# A minibinder against a CRISPR type III-associated protein

The starting design is an 86-residue minibinder with three helices, a short strand and a C-terminal loop. It sits across strands and neighbouring loops of its target, a CRISPR type III-associated protein domain-containing protein.

Target sequence: MHKTRYNALSVAFQISPRGPLLIKAGGISANPTLPDMQFVRTYHPEKGETVYIPGSSLKGVVRGFVEKALRTLDDHTSWQWACPTFPDEDESCAKKLGKEENSATIYKNSCGACRLFGHTRLKGRVAFTDLLPVDEVKTEIRYGVAISRLSHAVAHGPFEMEVAVAGTFEGYLILENFELWQLGLLVLAFQGMNSGLLQIGFGKNRGFGEVAVQVQEARLDEVTSGMEIGLWRGLADFVSDEEKTRYGLSTTFTLNGMPDPLRTEPLGLYTRRIYDPKRWDEVAQRVTDKLGTT

Starting binder: MSAAERRLRELNRRSQALVREYEEWMRNGGRRDVRRRRELKRRYMELLRQFKEFRRKYPEEYIKMMDKSLNQGGKVNFNELFYPKN

Predicted starting complex, target first:
């Protein structure tokens, strides 16, 4: 039944370094003319080869933060829990549900982190695009000497790290057929980055990875039937009572009295509500306030 | 002991000495001792060049050492040699 598109949210956002940032390319470079640790690069149609933040890297960091929050709640009678980090652990959702074939049963019996981010048997509700530079990103070299922990901290040699120190990366967070508590957890992660509770990339314990996150625009698409400007519906609000039960959907996380959008647009069977940064800040506050009462 | 292993031991001894002298410099006034900073920076850059030469000659041995150290161990930050505030 999740083959029908009920709601979708697209959030355009920017990330800027507040200190040195490194999303490292694969292993140690064999080319002696390059830094030992390089910032990962991709091809940009207008800029050519450029540094970027892979969506998968950001998704993984956000997942780790959300898992810690869910483990603090630790309510296995609802979505408010997280299974072990590694999928081959006996208590992981991927392993416990490995032979299950019913998609509703898989979703219902998965933890909150797996419902949002997915596992081998479950497509997640959230996607992050790659974050590409909107302007020139300034990089510089940072210098150190490597130390072997296994050899009583014996020094192994100098190395170079390529870090981003200024500039802005932009991408999208995309949710489809989602429950509103899932958005709330993602908003908490963005707040974590802005408050310094969550760093991204390499060297978090060494003062790397402090960033600022700014939402530029959000677009909420809901089926037009039953849509109200001040009402944000979760997935449970679009499906039958039977489907709510089969999927174990939350019925207590509908949001009333939400801010008016900047504008609306018809989109076939859907109505699109568009939110600028100011209106989005109010949405974010309302969603996180609701998380605080569950 | 192979030629690669012998050279790596020599370079690692130099790295250890540099780390000790850098940490002493930081404890004993740091930025105010500009002459010592320039000397330590020069030695760091020369050692870096020697490790880049080792990486070129013995890439497998270099990658094995550095991958282990950077993924499992730590580092000593040397940025004070390169980015003085004054």
């Amino acid at each position: 039944m999740h083959k029908t598109r009920y709601n979708a949210l697209s959030v355009a956002f920017q990330i800027s370094p507040r200190g040195p940032l490194l999303i490292k390319a694969g292993g140690i470079s064999a080319n002696p003319t390059l830094p030992d640790m390089q910032f990962v690069r991709t091809y940009h149609p207008e800029k050519g080869e450029t540094v970027y933040i892979p969506g998968s890297s950001l998704k993984g960091v956000v997942r780790g933060f959300v898992e810690k929050a869910l483990r603090t709640l630790d309510d296995h009678t609802s979505w408010q829990w997280a299974c072990p980090t590694f999928p081959d652990e006996d208590e992981s959702c991927a392993k416990k549900l490995g032979k299950e074939e019913n998609s509703a049963t898989i979703y219902k019996n998965s933890c909150g982190a797996c419902r949002l981010f997915g596992h081998t048997r479950l497509k997640g509700r959230v996607a992050f695009t790659d974050l590409l530079p909107v302007d020139e990103v300034k990089t510089e070299i940072r210098y150190g000497v490597a130390i072997s922990r296994l050899s009583h901290a014996v020094a192994h040699g100098p190395f170079e790290m390529e870090v981003a120190v200024a500039g802005t990366f932009e991408g999208y967070l995309i949710l489809e057929n989602f429950e509103l508590w899932q958005l709330g957890l993602l908003v908490l992660a963005f707040q974590g980055m802005n408050s310094g509770l969550l760093q991204i990339g390499f060297g978090k314990n060494r003062g790397f990875g402090e960033v600022a996150v700014q939402v530029q625009e959000a677009r909420l698409d809901e089926v037009t039937s039953g849509m109200e400007i001040g009402l944000w519906r979760g997935l449970a609000d679009f499906v039958s009572d039977e489907e709510k039960t089969r999927y174990g959907l939350s019925t207590t996380f509908t949001l009333n009295g939400m801010p008016d959008p900047l504008r609306t647009e018809p989109l076939g069977l859907y109505t699109r509500r568009i939110y600028d940064p100011k209106r989005w800040d109010e949405v974010a506050q309302r969603v996180t306030d609701k998380l605080g009462t569950t | 002991m192979s030629a690669a292993e012998r050279r790596l031991r020599e370079l690692n001894r130099r790295s250890q000495a540099l780390v000790r002298e850098y940490e002493e410099w930081m404890r004993n006034g740091g930025r105010r001792d500009v002459r010592r900073r320039r000397e330590l920076k020069r030695r760091y850059m020369e050692l870096l060049r020697q490790f880049k030469e080792f990486r070129r000659k013995y890439p497998e041995e270099y990658i094995k050492m550095m991958d282990k150290s950077l993924n499992q161990g730590g580092k000593v930050n040397f940025n004070e040699l390169f980015y003085p505030k004054n």

Binder helix 1 lies along target Ala155 and His156. Helix 2 covers target Pro158 and reaches the loop from Ser29 to Asp36, while helix 3 meets target Ile28, Ala146 and Phe159. Binder Gly74, Val76 and Phe78 pair through their backbones with target Ile147, Val145 and Tyr143.

All structures and binding effects described here are computed predictions, not measurements. Each step mutates the template, meaning the best design so far, and is compared with it.

## The C-terminal loop

Step 1, F82Q, is predicted to bind far worse, so the template stays. Binder Phe82 rests against target Tyr143. Glutamine keeps that contact and adds a hydrogen bond to the backbone of target Ile141, while distant contacts rearrange, with binder Val19 leaving target Val145. These changes do not readily explain so large a drop.

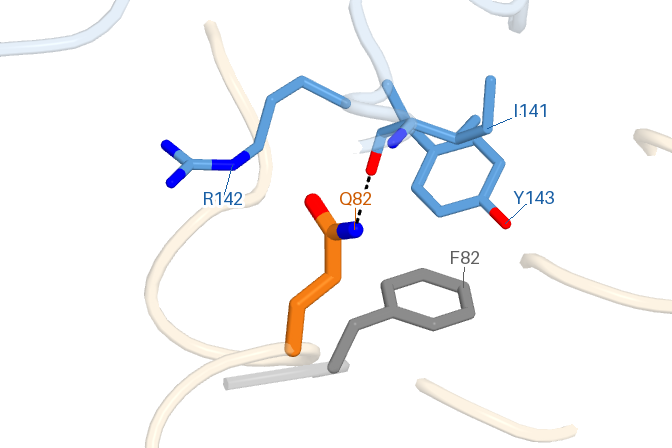
F82Q beside target Ile141, Arg142 and Tyr143, with the old side chain gray, the new one orange and target residues blue. The close-ups each come from a single predicted structure, whose polar contacts are dashed; the text follows the consensus of the predictions, so the two can differ.

## Helices 2 and 3

In step 2, L47I+Y62Q gives worse predicted binding and is dropped. In binder helix 2, isoleucine touches target Pro158 just as Leu47 does. In helix 3, Tyr62 hydrogen-bonds to target Asp36, whereas the shorter glutamine finds no lasting partner. That loss is a plausible cause, though the mutations are not tested separately.

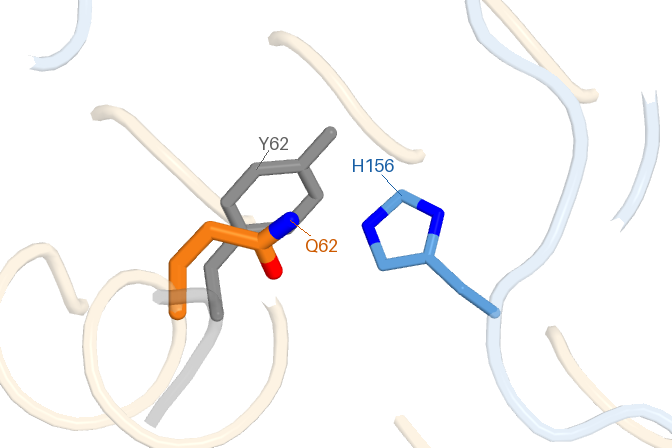
Y62Q near target His156, with the old binder laid onto the new pose.

L48N, step 3, is predicted to bind worse and is not kept. Binder Leu48 lies against target Pro158 and Glu160. Asparagine still touches the proline and hydrogen-bonds to the glutamate. An exposed polar group already has water as a partner, so the new bond may not repay the loss of leucine's nonpolar surface.

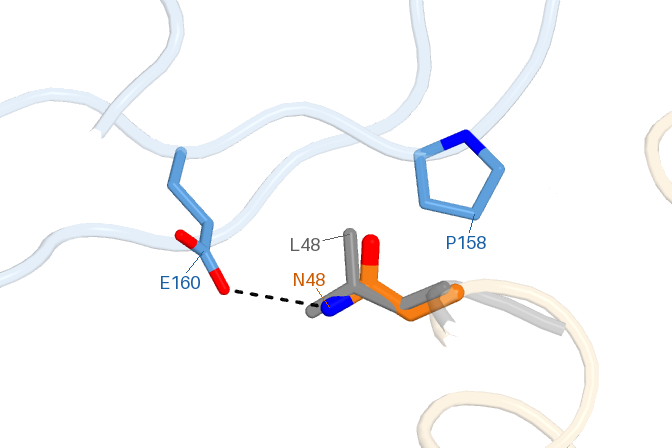
L48N with target Pro158 and Glu160.

With M66L in step 4, predicted binding is about the same, and the template stands. Binder Met66 in helix 3 contacts target Ile28, Ala146 and Phe159. Leucine keeps Phe159 and trades the others for Asp36, Met37 and His156. This patch appears to accept either hydrophobic shape.

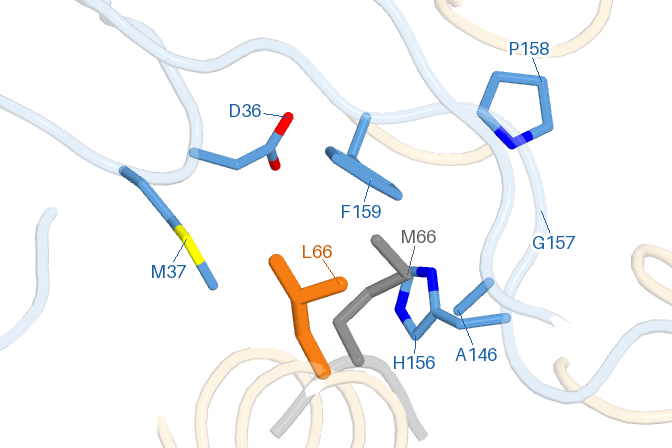
M66L among target Asp36, Met37, Ala146, His156 and Phe159.

Step 5 makes R55E, which is predicted to bind far worse and is discarded. From helix 2, binder Arg55 forms a salt bridge with target Asp36 and hydrogen-bonds to the backbone of Ser29, Asn31, Pro32 and Leu34. Glutamate holds none of these, and the binder shifts. A loop offering backbone oxygens and a carboxylate suits a positive hydrogen-bond donor and probably repels an acid.

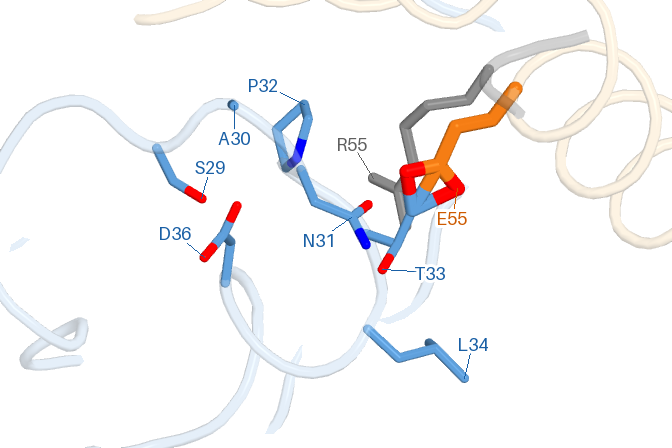
R55E at the target loop from Ser29 to Asp36.

## Around target His156, Glu160 and the Ile28 loop

Step 6, L8H+D67E, is predicted to bind better and becomes the template. Binder Leu8 in helix 1 has no stable target contact, but histidine there hydrogen-bonds to target His156. Nearby, binder Asn12 moves from His156 to target Val154 and the Ala155 backbone. In helix 3, Glu67 touches target Ile28 as Asp67 does. The histidine's bond is the more visible gain, but either mutation could contribute.

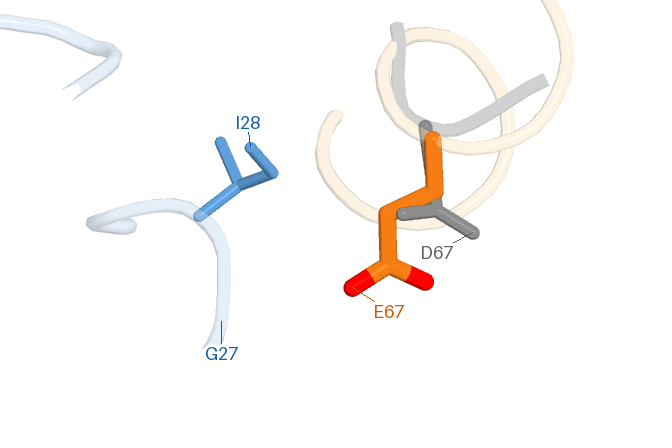
D67E beside target Gly27 and Ile28.

For L48T in step 7, the prediction is worse binding, so leucine stays. In this template, binder Leu48 spans target Tyr143, Pro158, Phe159 and Glu160, while threonine only grazes Pro158 and Glu160. Together with the asparagine result, this suggests that the position needs a longer nonpolar side chain.

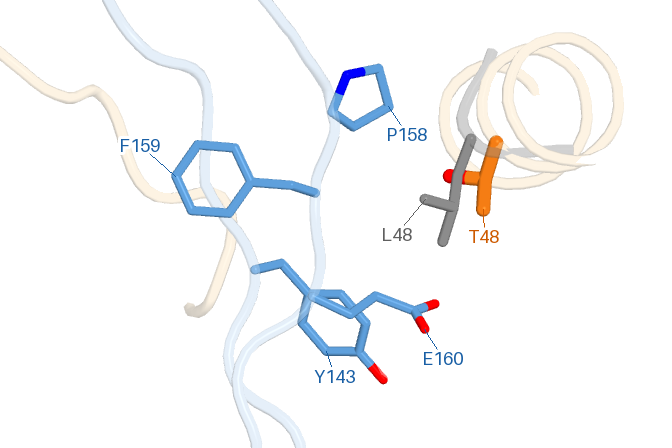
L48T with target Tyr143, Pro158, Phe159 and Glu160.

Step 8 tries K52N+R55L, which is predicted to bind far worse and is set aside. In the template, binder Lys52 and Arg55 form salt bridges with target Glu160 and Asp36, respectively. The variant cannot be placed reliably on the target, so its contacts are unknown. Removing both charges plausibly unmoors helix 2, consistent with R55E, but the share due to Lys52 is unresolved.

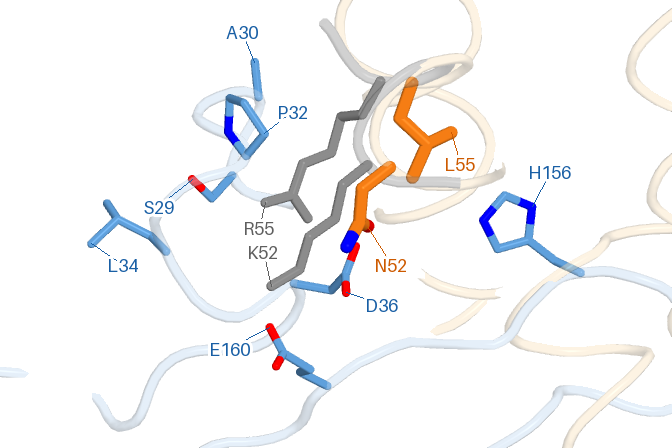
K52N+R55L laid onto the earlier design's pose, near target Pro32, Asp36 and Glu160.

## The paired strands and their surroundings

Q72W+F78Y, step 9, is predicted to bind worse, leaving the template unchanged. Binder Gln72 in helix 3 only brushes target Arg149, and tryptophan makes similarly faint contact with Ile147, Ser148 and Arg149. With tyrosine at binder position 78, contact with target Val145 remains, but Gly144 and the backbone bond to Tyr143 are lost. Frayed strand pairing may be responsible, although neither mutation is isolated.

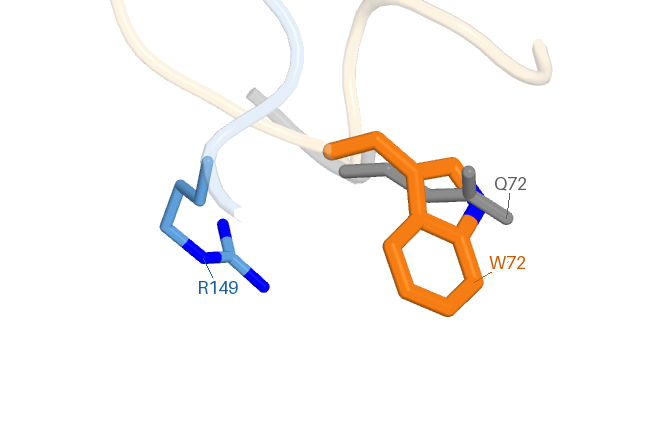
Q72W near target Arg149.

In step 10, L47V leaves predicted binding essentially unchanged and is not adopted. Valine in binder helix 2 contacts target Pro158 as leucine does. Tolerance of this branched residue hints that Y62Q, more than L47I, accounts for step 2.

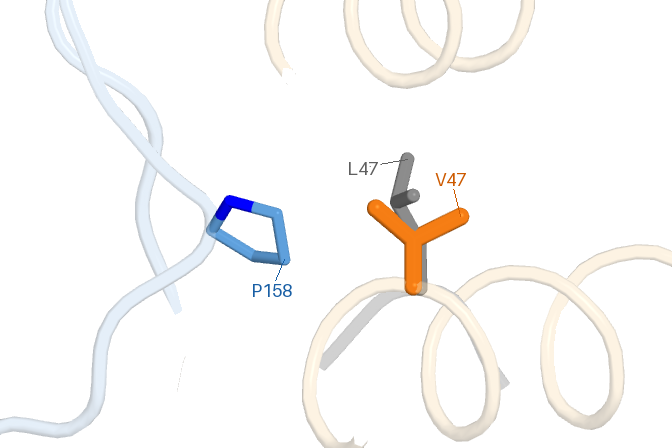
L47V against target Pro158.

Step 11 introduces K75F, and the resulting design, predicted to bind better, takes over as template. Lys75 on the binder's strand touches target Phe159 and Arg206, putting like charges close together. Phenylalanine nestles among target Met161, Phe202, Arg206 and Phe208, and its backbone hydrogen-bonds to Arg206. This single mutation probably helps both by removing repulsion and by filling a largely hydrophobic pocket.

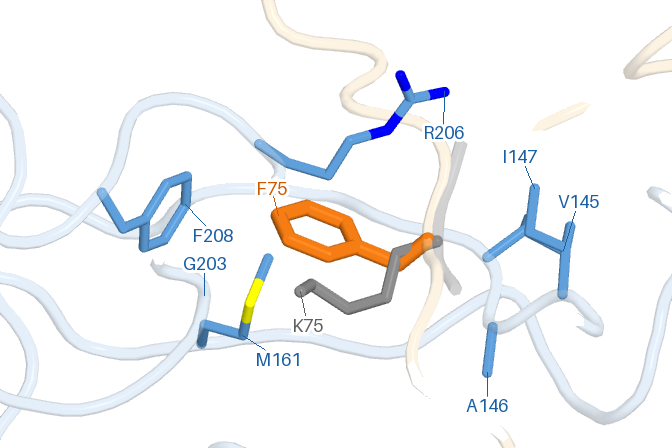
K75F among target Met161, Arg206 and Phe208.

F78L+F82I in step 12 makes no real difference to predicted binding and is not carried forward. Binder Leu78 loses target Gly144 but keeps Tyr143 and Val145, including the backbone bond to Tyr143. Binder Ile82 still meets Tyr143. Aromatic rings seem dispensable at these loop positions, at least with the pairing intact.

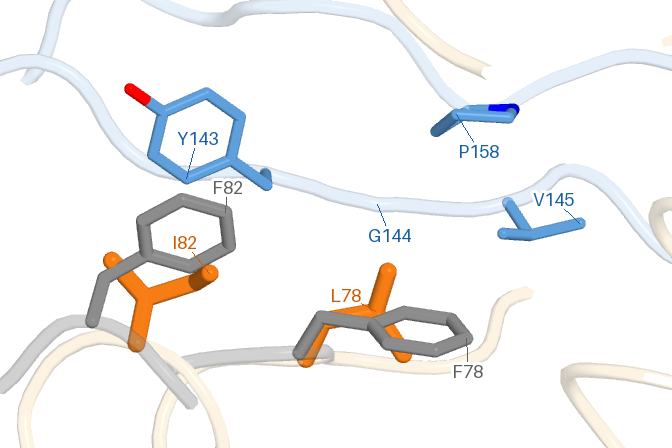
F78L+F82I along target Tyr143, Gly144 and Val145.

Step 13, Y62H+F75W, is predicted to bind about as well as the template, which is retained. Histidine at binder position 62 preserves tyrosine's hydrogen bonds to target Asp36 and His156, unlike the earlier glutamine, which bonds to neither. Tryptophan fills the same pocket as binder Phe75, adding target Phe159 but losing the backbone bond to Arg206. Both substitutions appear to preserve the main role of their position.

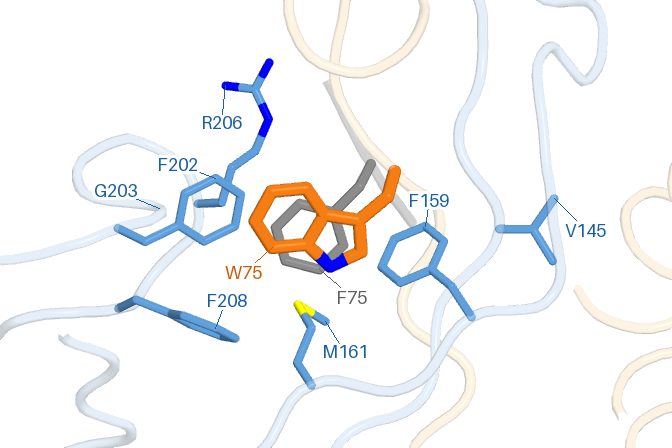
F75W among target Phe159, Met161, Phe202, Arg206 and Phe208.

## Target Ala155 and the Tyr143 strand

Step 14 combines S69I+N79S, is predicted to bind better and supplies the new template. Binder Ser69 in helix 3 touches target Ala155 and His156 and hydrogen-bonds to the Ala155 backbone. Isoleucine gives up the bond but keeps both neighbours. In the binder's loop, Asn79 hydrogen-bonds to target Arg142, which serine hardly reaches. Greater nonpolar coverage by isoleucine could outweigh the lost bonds, but the contacts do not settle which mutation helps.

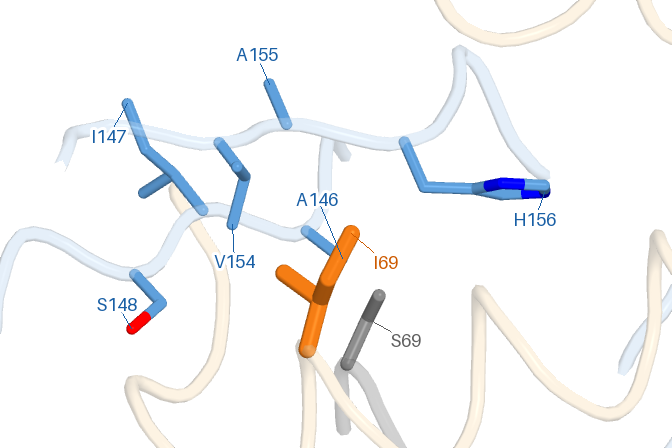
S69I beside target Val154, Ala155 and His156.

With Y44F+F82Q in step 15, predicted binding holds level, and the template stays. Binder Tyr44 in helix 2 hydrogen-bonds to the backbone of target Gly144 and Phe159. Phenylalanine loses those bonds but still touches Tyr143 and Pro158. Binder Gln82 again bonds to the target Ile141 backbone, while binder Tyr83 loses its own bond there. Since F82Q alone fares far worse in step 1, its effect seems to depend on the surrounding sequence, for reasons the contacts leave unclear.

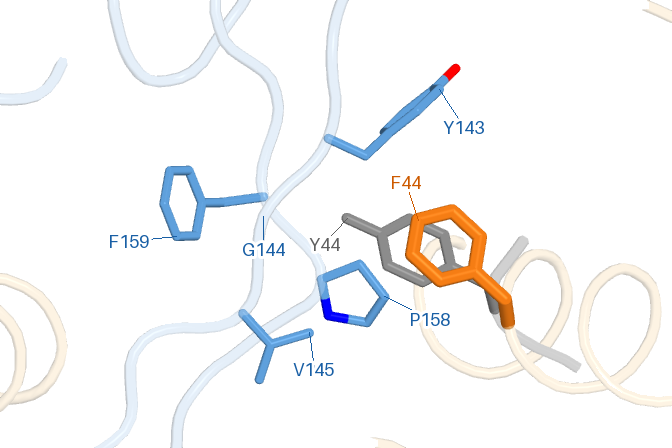
Y44F beside target Tyr143, Gly144, Pro158 and Phe159.

## The whole interface

The best design comes from step 14 and carries L8H+D67E+S69I+K75F+N79S. It is predicted to bind far better than the starting design, with a confidently modelled interface.

Final binder: MSAAERRHRELNRRSQALVREYEEWMRNGGRRDVRRRRELKRRYMELLRQFKEFRRKYPEEYIKMMEKILNQGGFVNFSELFYPKN

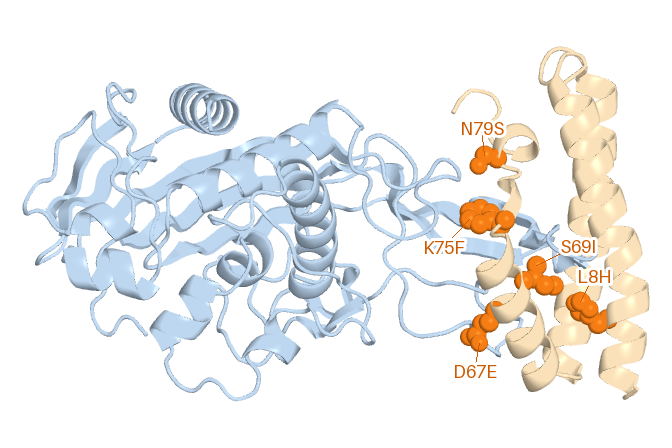
The final complex, with the target pale blue, the binder pale orange and side chains that differ from the start as orange spheres.

The predictions favor arginine at binder position 55, facing target Asp36 and the backbone of its loop. Both variants that replace it fare far worse. Binder Lys52 opposite target Glu160 is worth keeping, though it is never changed alone. Position 75 favors an aromatic side chain over lysine in the pocket of target Met161, Phe202, Arg206 and Phe208. Position 48 favors leucine over shorter polar residues above target Pro158, and position 62 appears to suit tyrosine or histidine reaching target Asp36.

The favored designs also retain the backbone pairing of binder residues 74, 76 and 78 with the target strand. Binder His8 and Ile69 near target His156 belong to improved designs, but each arrives with a second mutation. Binder positions 47, 66 and 78 accept some other hydrophobic side chains, while position 82 depends on context. The predictions argue against an acid facing target Asp36, a positive charge beside target Arg206, and trading nonpolar coverage of target Pro158 for a hydrogen bond.